# Mutating a minibinder against a stress-response A/B barrel domain-containing protein

Target, stress-response A/B barrel domain-containing protein: MVKHIVMWKLKEEAEGKTKKENAEIIKNSLESLKNKISEIVEIEVGINWNDSDAAYDVVLYSVFNTREDLDSYQVNPHHVEAAGYIKKVVESRIVADYDK

Starting binder: STLEEKVLNFFKVLQQIAKEKGDDEIYANVLPEDSNGVIEFRAFFSVDMSEEELEAYVKSLLQ

A model of the two together, with the target as the first chain:
Amino acid sequence: MVKHIVMWKLKEEAEGKTKKENAEIIKNSLESLKNKISEIVEIEVGINWNDSDAAYDVVLYSVFNTREDLDSYQVNPHHVEAAGYIKKVVESRIVADYDK
Amino acid sequence: STLEEKVLNFFKVLQQIAKEKGDDEIYANVLPEDSNGVIEFRAFFSVDMSEEELEAYVKSLLQ
């Protein structure tokens, strides 16, 4: 199985919304993909309300059967739509992909 | 540096997630990305690695 873990630091305000509002939009849109993209084995989004300077704001934990399924997920039109919004509201991003 | 701090914080979160999911170790392809670009590296560390050891490891990966 392949784990795809992403963390984002959000802009304080973007797209006419606050960081908290955008974090909820990201969570809802990503978790809704479970019903739209069959390659997703598991998907979970956490929002970090802790405002320490070291903290990222949003954490994605996702699981796929194969690296090919992860690649298919990333080009899926539903994912592309969600990723398009995230790009407008994100300051920085970090990804870890690993087999376990 | 700012990159070192971001990577260290990410690794601490990865340790927490791995521990909660019952994993002992993290072996990952890691891709930090910001407005200046993206870099890619491989990392291998245990969930039990101390913060001090992890910080030294992160410095070695980025140097």
């Amino acid at each position: 199985m392949v784990k795809h873990i992403v963390m984002w630091k959000l802009k304080e305000e973007a797209e006419g919304k606050t960081k908290k509002e955008n974090a909820e939009i990201i969570k809802n849109s990503l978790e809704s993909l479970k019903n739209k993209i069959s390659e997703i084995v598991e998907i979970e989004v956490g929002i970090n309300w802790n405002d320490s300077d070291a903290a990222y704001d949003v954490v994605l934990y996702s699981v796929f059967n194969t690296r090919e399924d992860l690649d298919s997920y990333q080009v899926n039109p539903h994912h592309v739509e969600a990723a398009g919004y995230i790009k407008k509201v994100v300051e920085s991003r970090i990804v870890a992909d690993y087999d376990k | 540096s700012t990159l070192e701090e971001k990577v260290l914080n990410f690794f601490k979160v990865l340790q927490q997630i791995a521990k909660e999911k019952g994993d002992d170790e993290i072996y990952a392809n890691v891709l930090p990305e910001d407005s200046n670009g993206v870099i890619e590296f491989r990392a291998f560390f245990s969930v039990d690695m101390s913060e001090e050891e992890l910080e030294a490891y992160v410095k070695s990966l980025l140097q």

All structures and mutation effects described here came from computation, not from experiment.

## 1. Lys6Arg

Lys6Arg, in the binder's first helix, ranked higher than the starting design and became the incumbent. Arginine still lay against target Tyr56 but gave up lysine's hydrogen bond to target Ser92. Meanwhile, binder Ser1 gained a hydrogen bond to the backbone of target Asp53 and a contact with target Ala54, so the benefit may have been indirect.

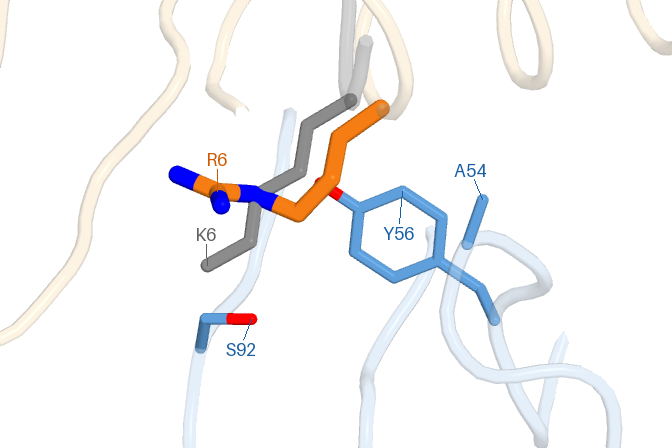
Lys6Arg is shown with the old side chain in gray, the new one in orange, and target Ala54, Tyr56 and Ser92 in blue. These views use one predicted model apiece and draw its polar contacts as dashes; the description keeps to bonds found in a majority of the models.

## 2. Val30Tyr

Val30Tyr, in the binder's first strand, ranked far lower than the incumbent and was dropped. Valine had rested against target Ile94, whereas the tyrosine could not be placed reliably. The site probably lacked room for an aromatic ring.

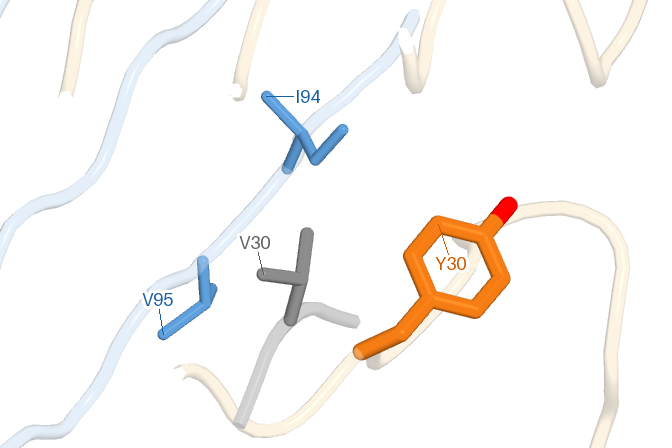
Val30Tyr is shown with target Ile94 and Val95.

## 3. Asn29Arg

Asn29Arg left the ranking essentially unchanged and was not kept. Both residues joined the first strand to target Asp97 through a backbone hydrogen bond. Arginine added a salt bridge to that aspartate but also approached the positive target Arg67, so attraction and repulsion may have cancelled.

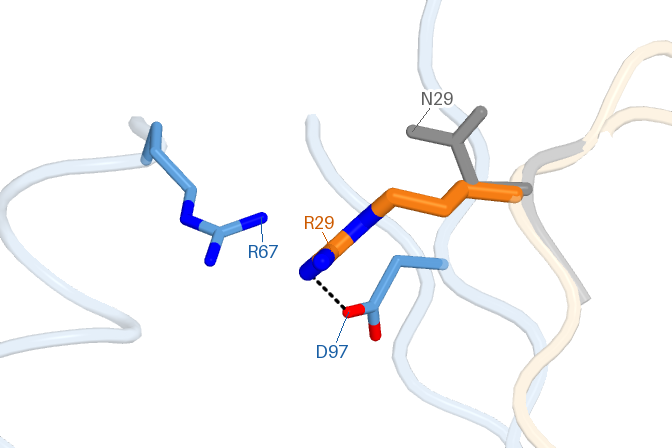
Asn29Arg is shown with target Arg67 and Asp97.

## 4. Leu31Lys

Leu31Lys was predicted to boost binding and joined Arg6 in the incumbent. This strand position kept its backbone hydrogen bond to target Val95, while binder Ser1 lost its bond to target Asp53 and binder Val30 eased away from target Ile94. These changes did not explain the gain.

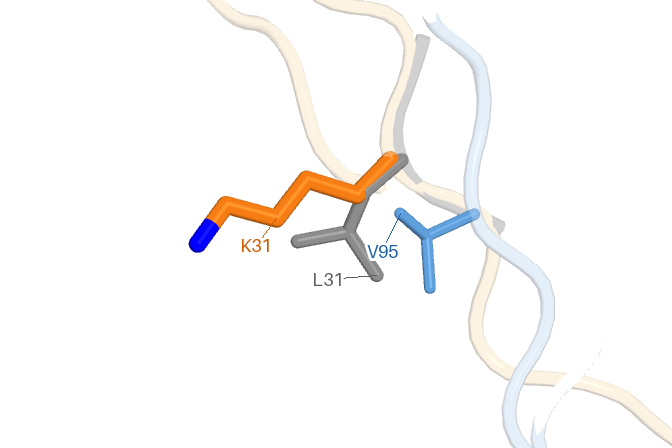
Leu31Lys is shown with target Val95.

## 5. Leu14Met

With Leu14Met in the first helix, the design ranked about level with the incumbent, which stayed. Leucine had contacted target Ile5 and Ala96; methionine kept Ala96 and reached target Tyr98 instead of Ile5. One hydrophobic contact apparently substituted for another.

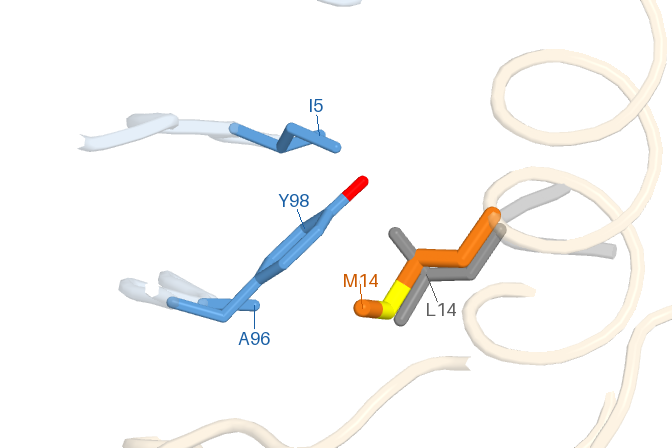
Leu14Met is shown with target Ile5, Ala96 and Tyr98.

## 6. Lys21Tyr

The predicted effect of Lys21Tyr, also in the first helix, was strongly negative, and lysine remained. It had lain against target Tyr61 while forming a salt bridge with target Glu42. Tyrosine kept the Tyr61 contact and added a hydrogen bond to it, but this apparently fell well short of replacing the charge pair.

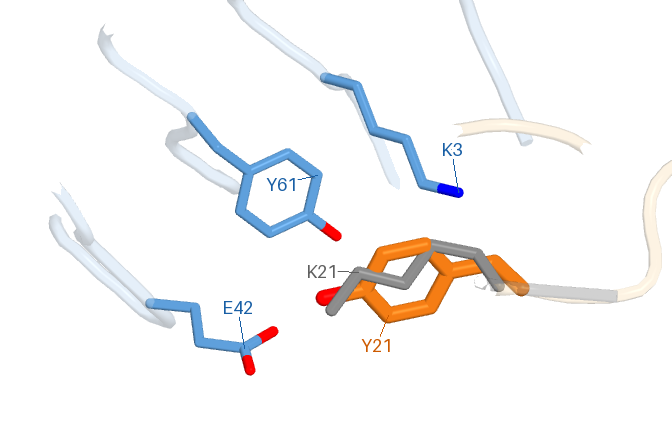
Lys21Tyr is shown with target Lys3, Glu42 and Tyr61.

## 7. Gln16Ala

Gln16Ala ranked lower and was discarded. Neither residue at this first-helix position touched the target consistently, so the contacts left the decline unexplained.

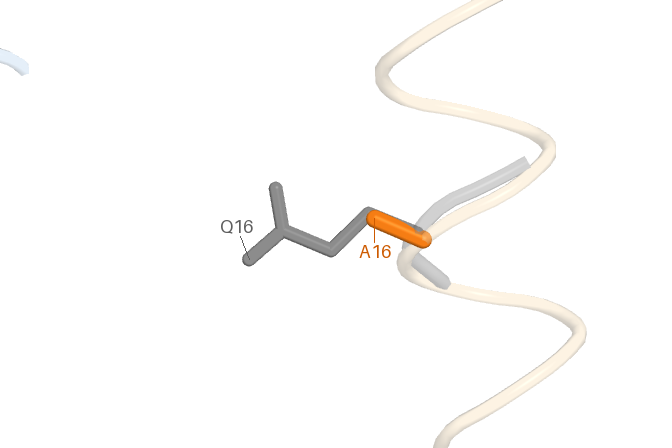
Gln16Ala is shown, with no target residue near enough to draw.

## 8. Ala28Ile

Ala28Ile was predicted to diminish binding sharply and was rejected. From the first strand, alanine had nestled against target Tyr98, and isoleucine touched target Ala96 as well. More contact was no advantage here, perhaps because the larger, branched side chain disturbed a close fit.

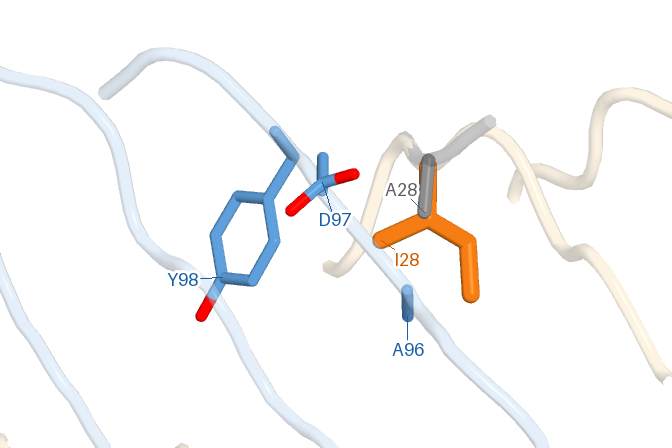
Ala28Ile is shown with target Ala96, Asp97 and Tyr98.

## 9. Ile26Val

The Ile26Val design ranked lower, leaving the incumbent in place. Both side chains reached from the first strand to target Tyr98. Valine, one carbon smaller, may have covered the aromatic ring less fully.

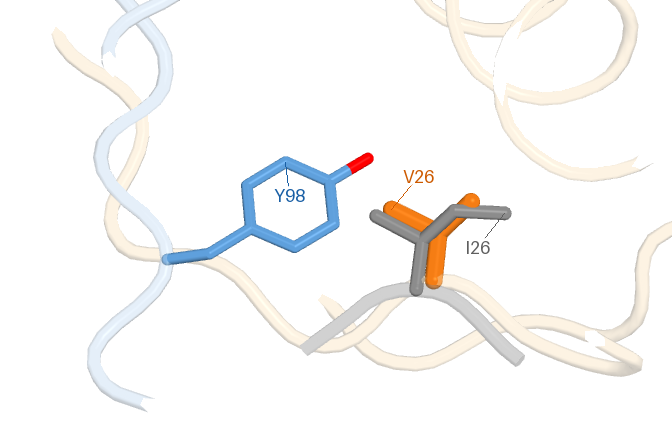
Ile26Val is shown with target Tyr98.

## 10. Glu52Asp

Glu52Asp, in the second helix, had a neutral predicted effect and was not adopted. The mutation shortened the side chain while preserving its charge, and neither version made lasting contact with the target.

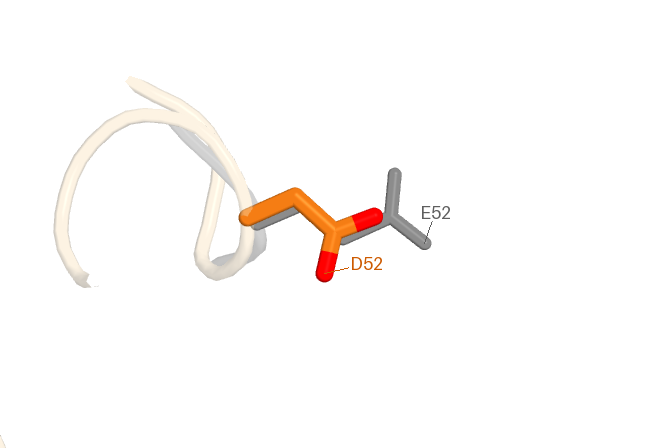
Glu52Asp is shown, with no target residue within drawing range.

## 11. Phe10Leu

Phe10Leu ranked far lower and was dropped. Projecting from the first helix, phenylalanine had spanned target Ile5, Met7, Ile94, Val95 and Ala96. Leucine lost Ile5 and Val95, although binder Val7 and Val30 now pressed against target Ile94. This broad hydrophobic patch seemed to need the ring's greater reach.

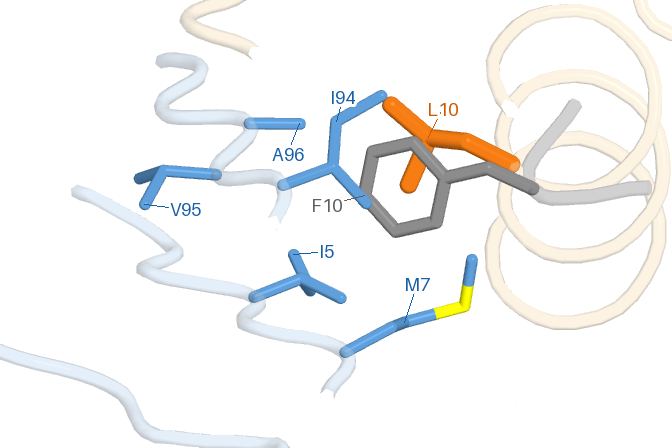
Phe10Leu is shown with target Ile5, Met7, Ile94, Val95 and Ala96.

## 12. Arg6Met

Arg6Met made little difference to the ranking, so arginine stayed. In this incumbent it only grazed target Met7, Ser92 and Ile94, and methionine brushed the same residues plus target Arg93. Such loose contact may explain why removing the charge was tolerated.

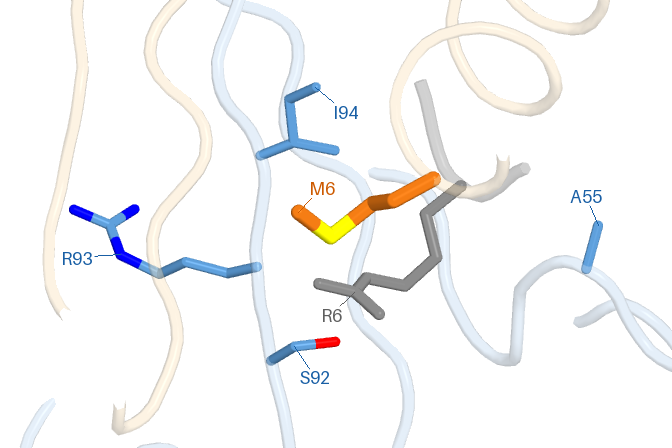
Arg6Met is shown with target Ala55, Ser92, Arg93 and Ile94.

## 13. Tyr27Asp

The predicted effect of Tyr27Asp, in the first strand, was positive, and the design became the incumbent, with Arg6 and Lys31 retained. Tyrosine had only skimmed target Tyr98, and aspartate made similarly faint contact with target Tyr98 and Asp99. No clear new interaction accounted for the improvement.

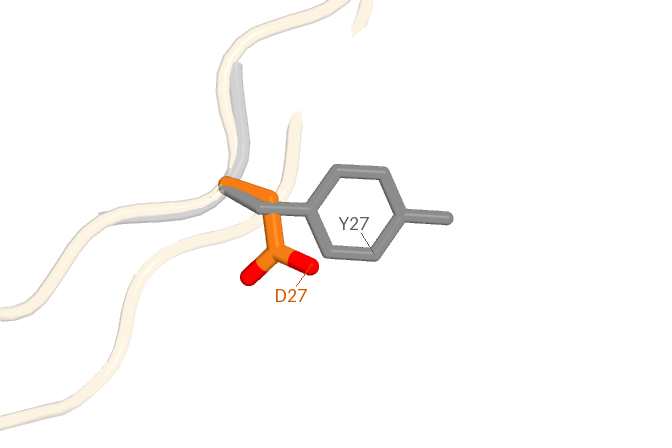
Tyr27Asp is shown, with no target residue close enough to include.

## 14. Glu52Asp

Glu52Asp, now made in the Asp27 incumbent, again ranked about the same and was left out. As before, neither acidic side chain engaged the target steadily from the second helix.

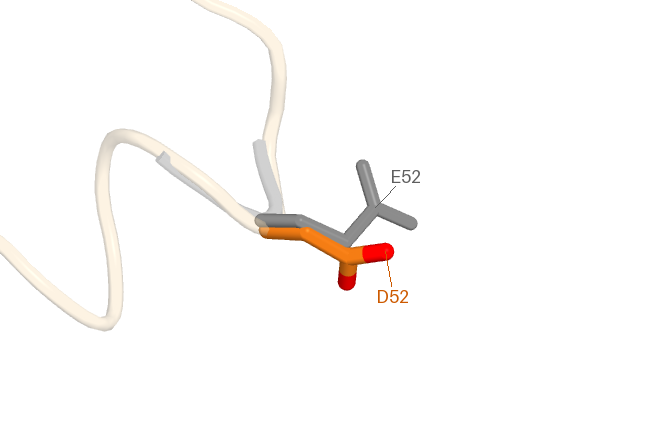
Glu52Asp is shown without target residues, as none lay near enough.

## 15. Glu33His

Glu33His was predicted to diminish binding and was not kept. The first strand's backbone hydrogen bond to target Arg93 survived, but glutamate's salt bridge to that arginine gave way to a hydrogen bond and packing. Histidine, usually uncharged, was probably a poorer partner for the positive side chain. Binder Asp34 also lost its contact with target Ser92.

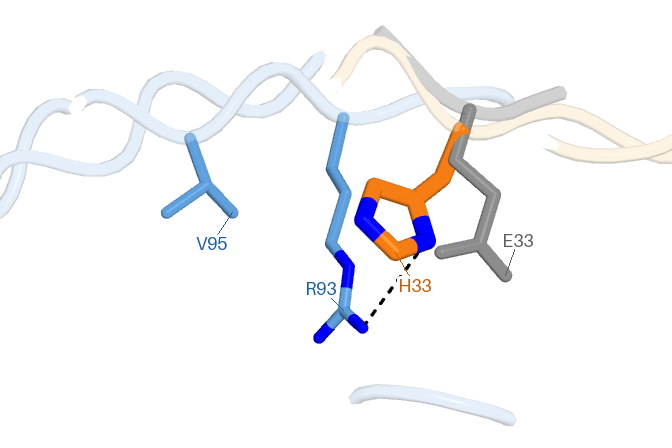
Glu33His is shown with target Arg93 and Val95.

## 16. Phe44His

Phe44His, in the second strand, ranked on a par with the incumbent and did not replace it. Neither ring had a persistent target contact, consistent with the neutral result.

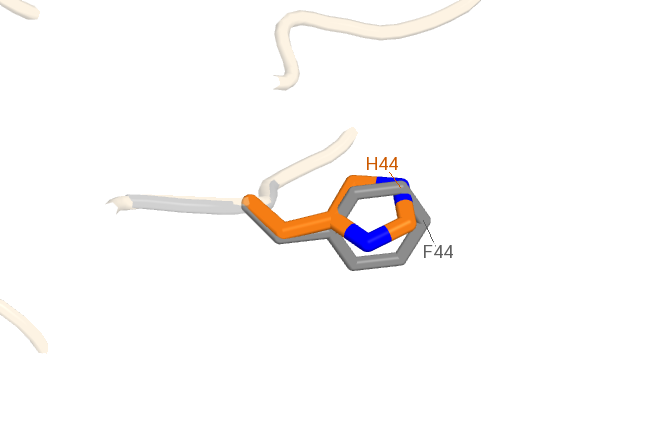
Phe44His is shown, with the target too distant to draw.

## 17. Asp23Thr

Asp23Thr, in the loop after the first helix, had a negative predicted effect and was set aside. Aspartate had formed a salt bridge with target Lys3, whereas threonine merely brushed target Lys100. The lost charge pair was the likely cause, though other contacts shifted too, with binder Ile26 parting from target Tyr98.

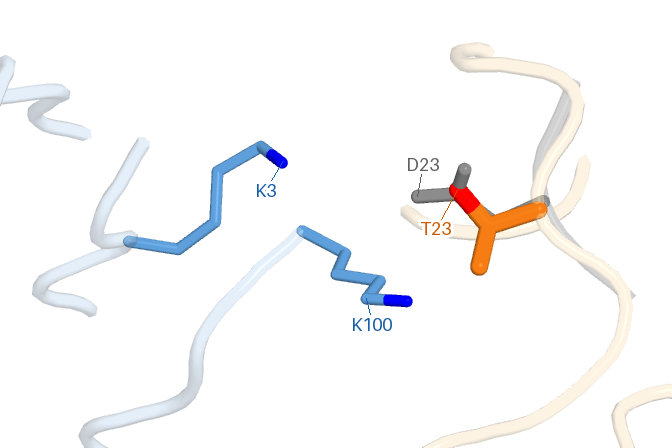
Asp23Thr is shown with target Lys3 and Lys100.

## 18. Val30Met

The Val30Met design ranked far lower, so valine stayed. By now valine made only light contact with target Ile94, Val95 and Ala96, while methionine settled against Ala96. Together with the tyrosine result, this suggested that larger side chains fitted poorly where the binder and target strands met.

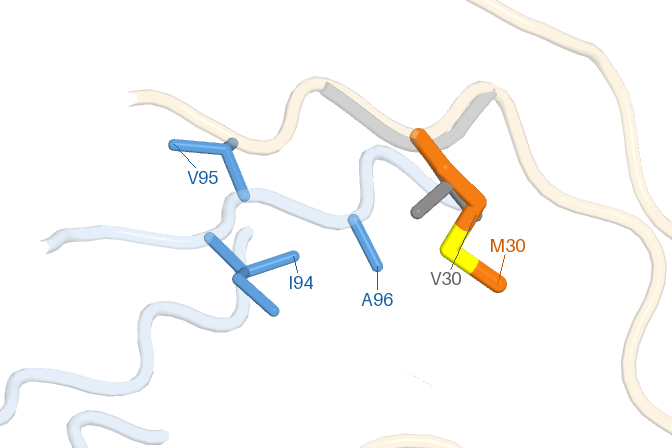
Val30Met is shown with target Ile94, Val95 and Ala96.

## 19. Lys31Trp

Lys31Trp ranked lower and was not carried forward. Tryptophan preserved the backbone hydrogen bond to target Val95 and added packing against target Val95 and Asp97. Since lysine outranked both leucine and tryptophan, a flexible positive side chain may have suited the vicinity of Asp97, although it formed no salt bridge.

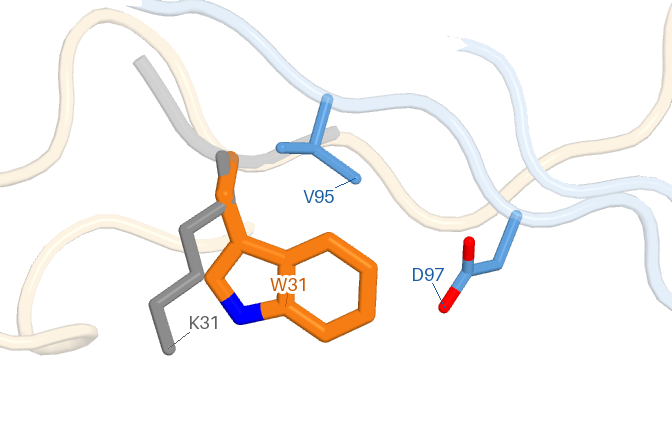
Lys31Trp is shown with target Val95 and Asp97.

## The final design and the target's preferences

The best design was design 13, which combined Lys6Arg, Leu31Lys and Tyr27Asp. It ranked far higher than the start, and its interface was predicted with confidence.

Final binder: STLEERVLNFFKVLQQIAKEKGDDEIDANVKPEDSNGVIEFRAFFSVDMSEEELEAYVKSLLQ

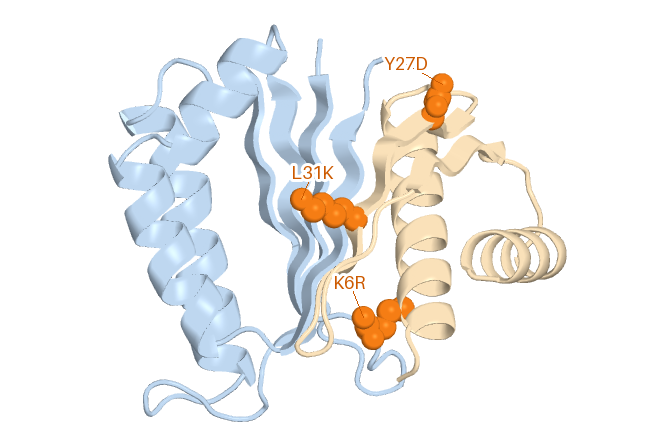
The final complex is shown with the target in pale blue, the binder in pale orange, and side chains that differ from the start as orange spheres.

The predictions favored a binder that paired a strand with the target's sheet and laid a helix over its hydrophobic face. Binder residues 29, 31 and 33 made backbone hydrogen bonds to target Asp97, Val95 and Arg93, respectively. On the helix, aromatic Phe10 covered the central patch, supported by hydrophobic Val13, Leu14 and Ile17, with methionine tolerated at 14. Along the strand, the preferred side chains were isoleucine at 26, small alanine at 28 and compact valine at 30.

Around this core, the predictions favored complementary charges: binder Lys21 with target Glu42, binder Asp23 with target Lys3, and binder Glu33 with target Arg93. Binder Arg42 also paired with target Asp99 but was never varied. Arginine or methionine at binder position 6, aspartate at 27 and lysine at 31 were preferred for less evident reasons.

The changes to avoid, according to these predictions, were enlarging binder residues 28 or 30, shrinking 10 or 26, neutralizing 21, 23 or 33, and placing alanine at 16 or tryptophan at 31.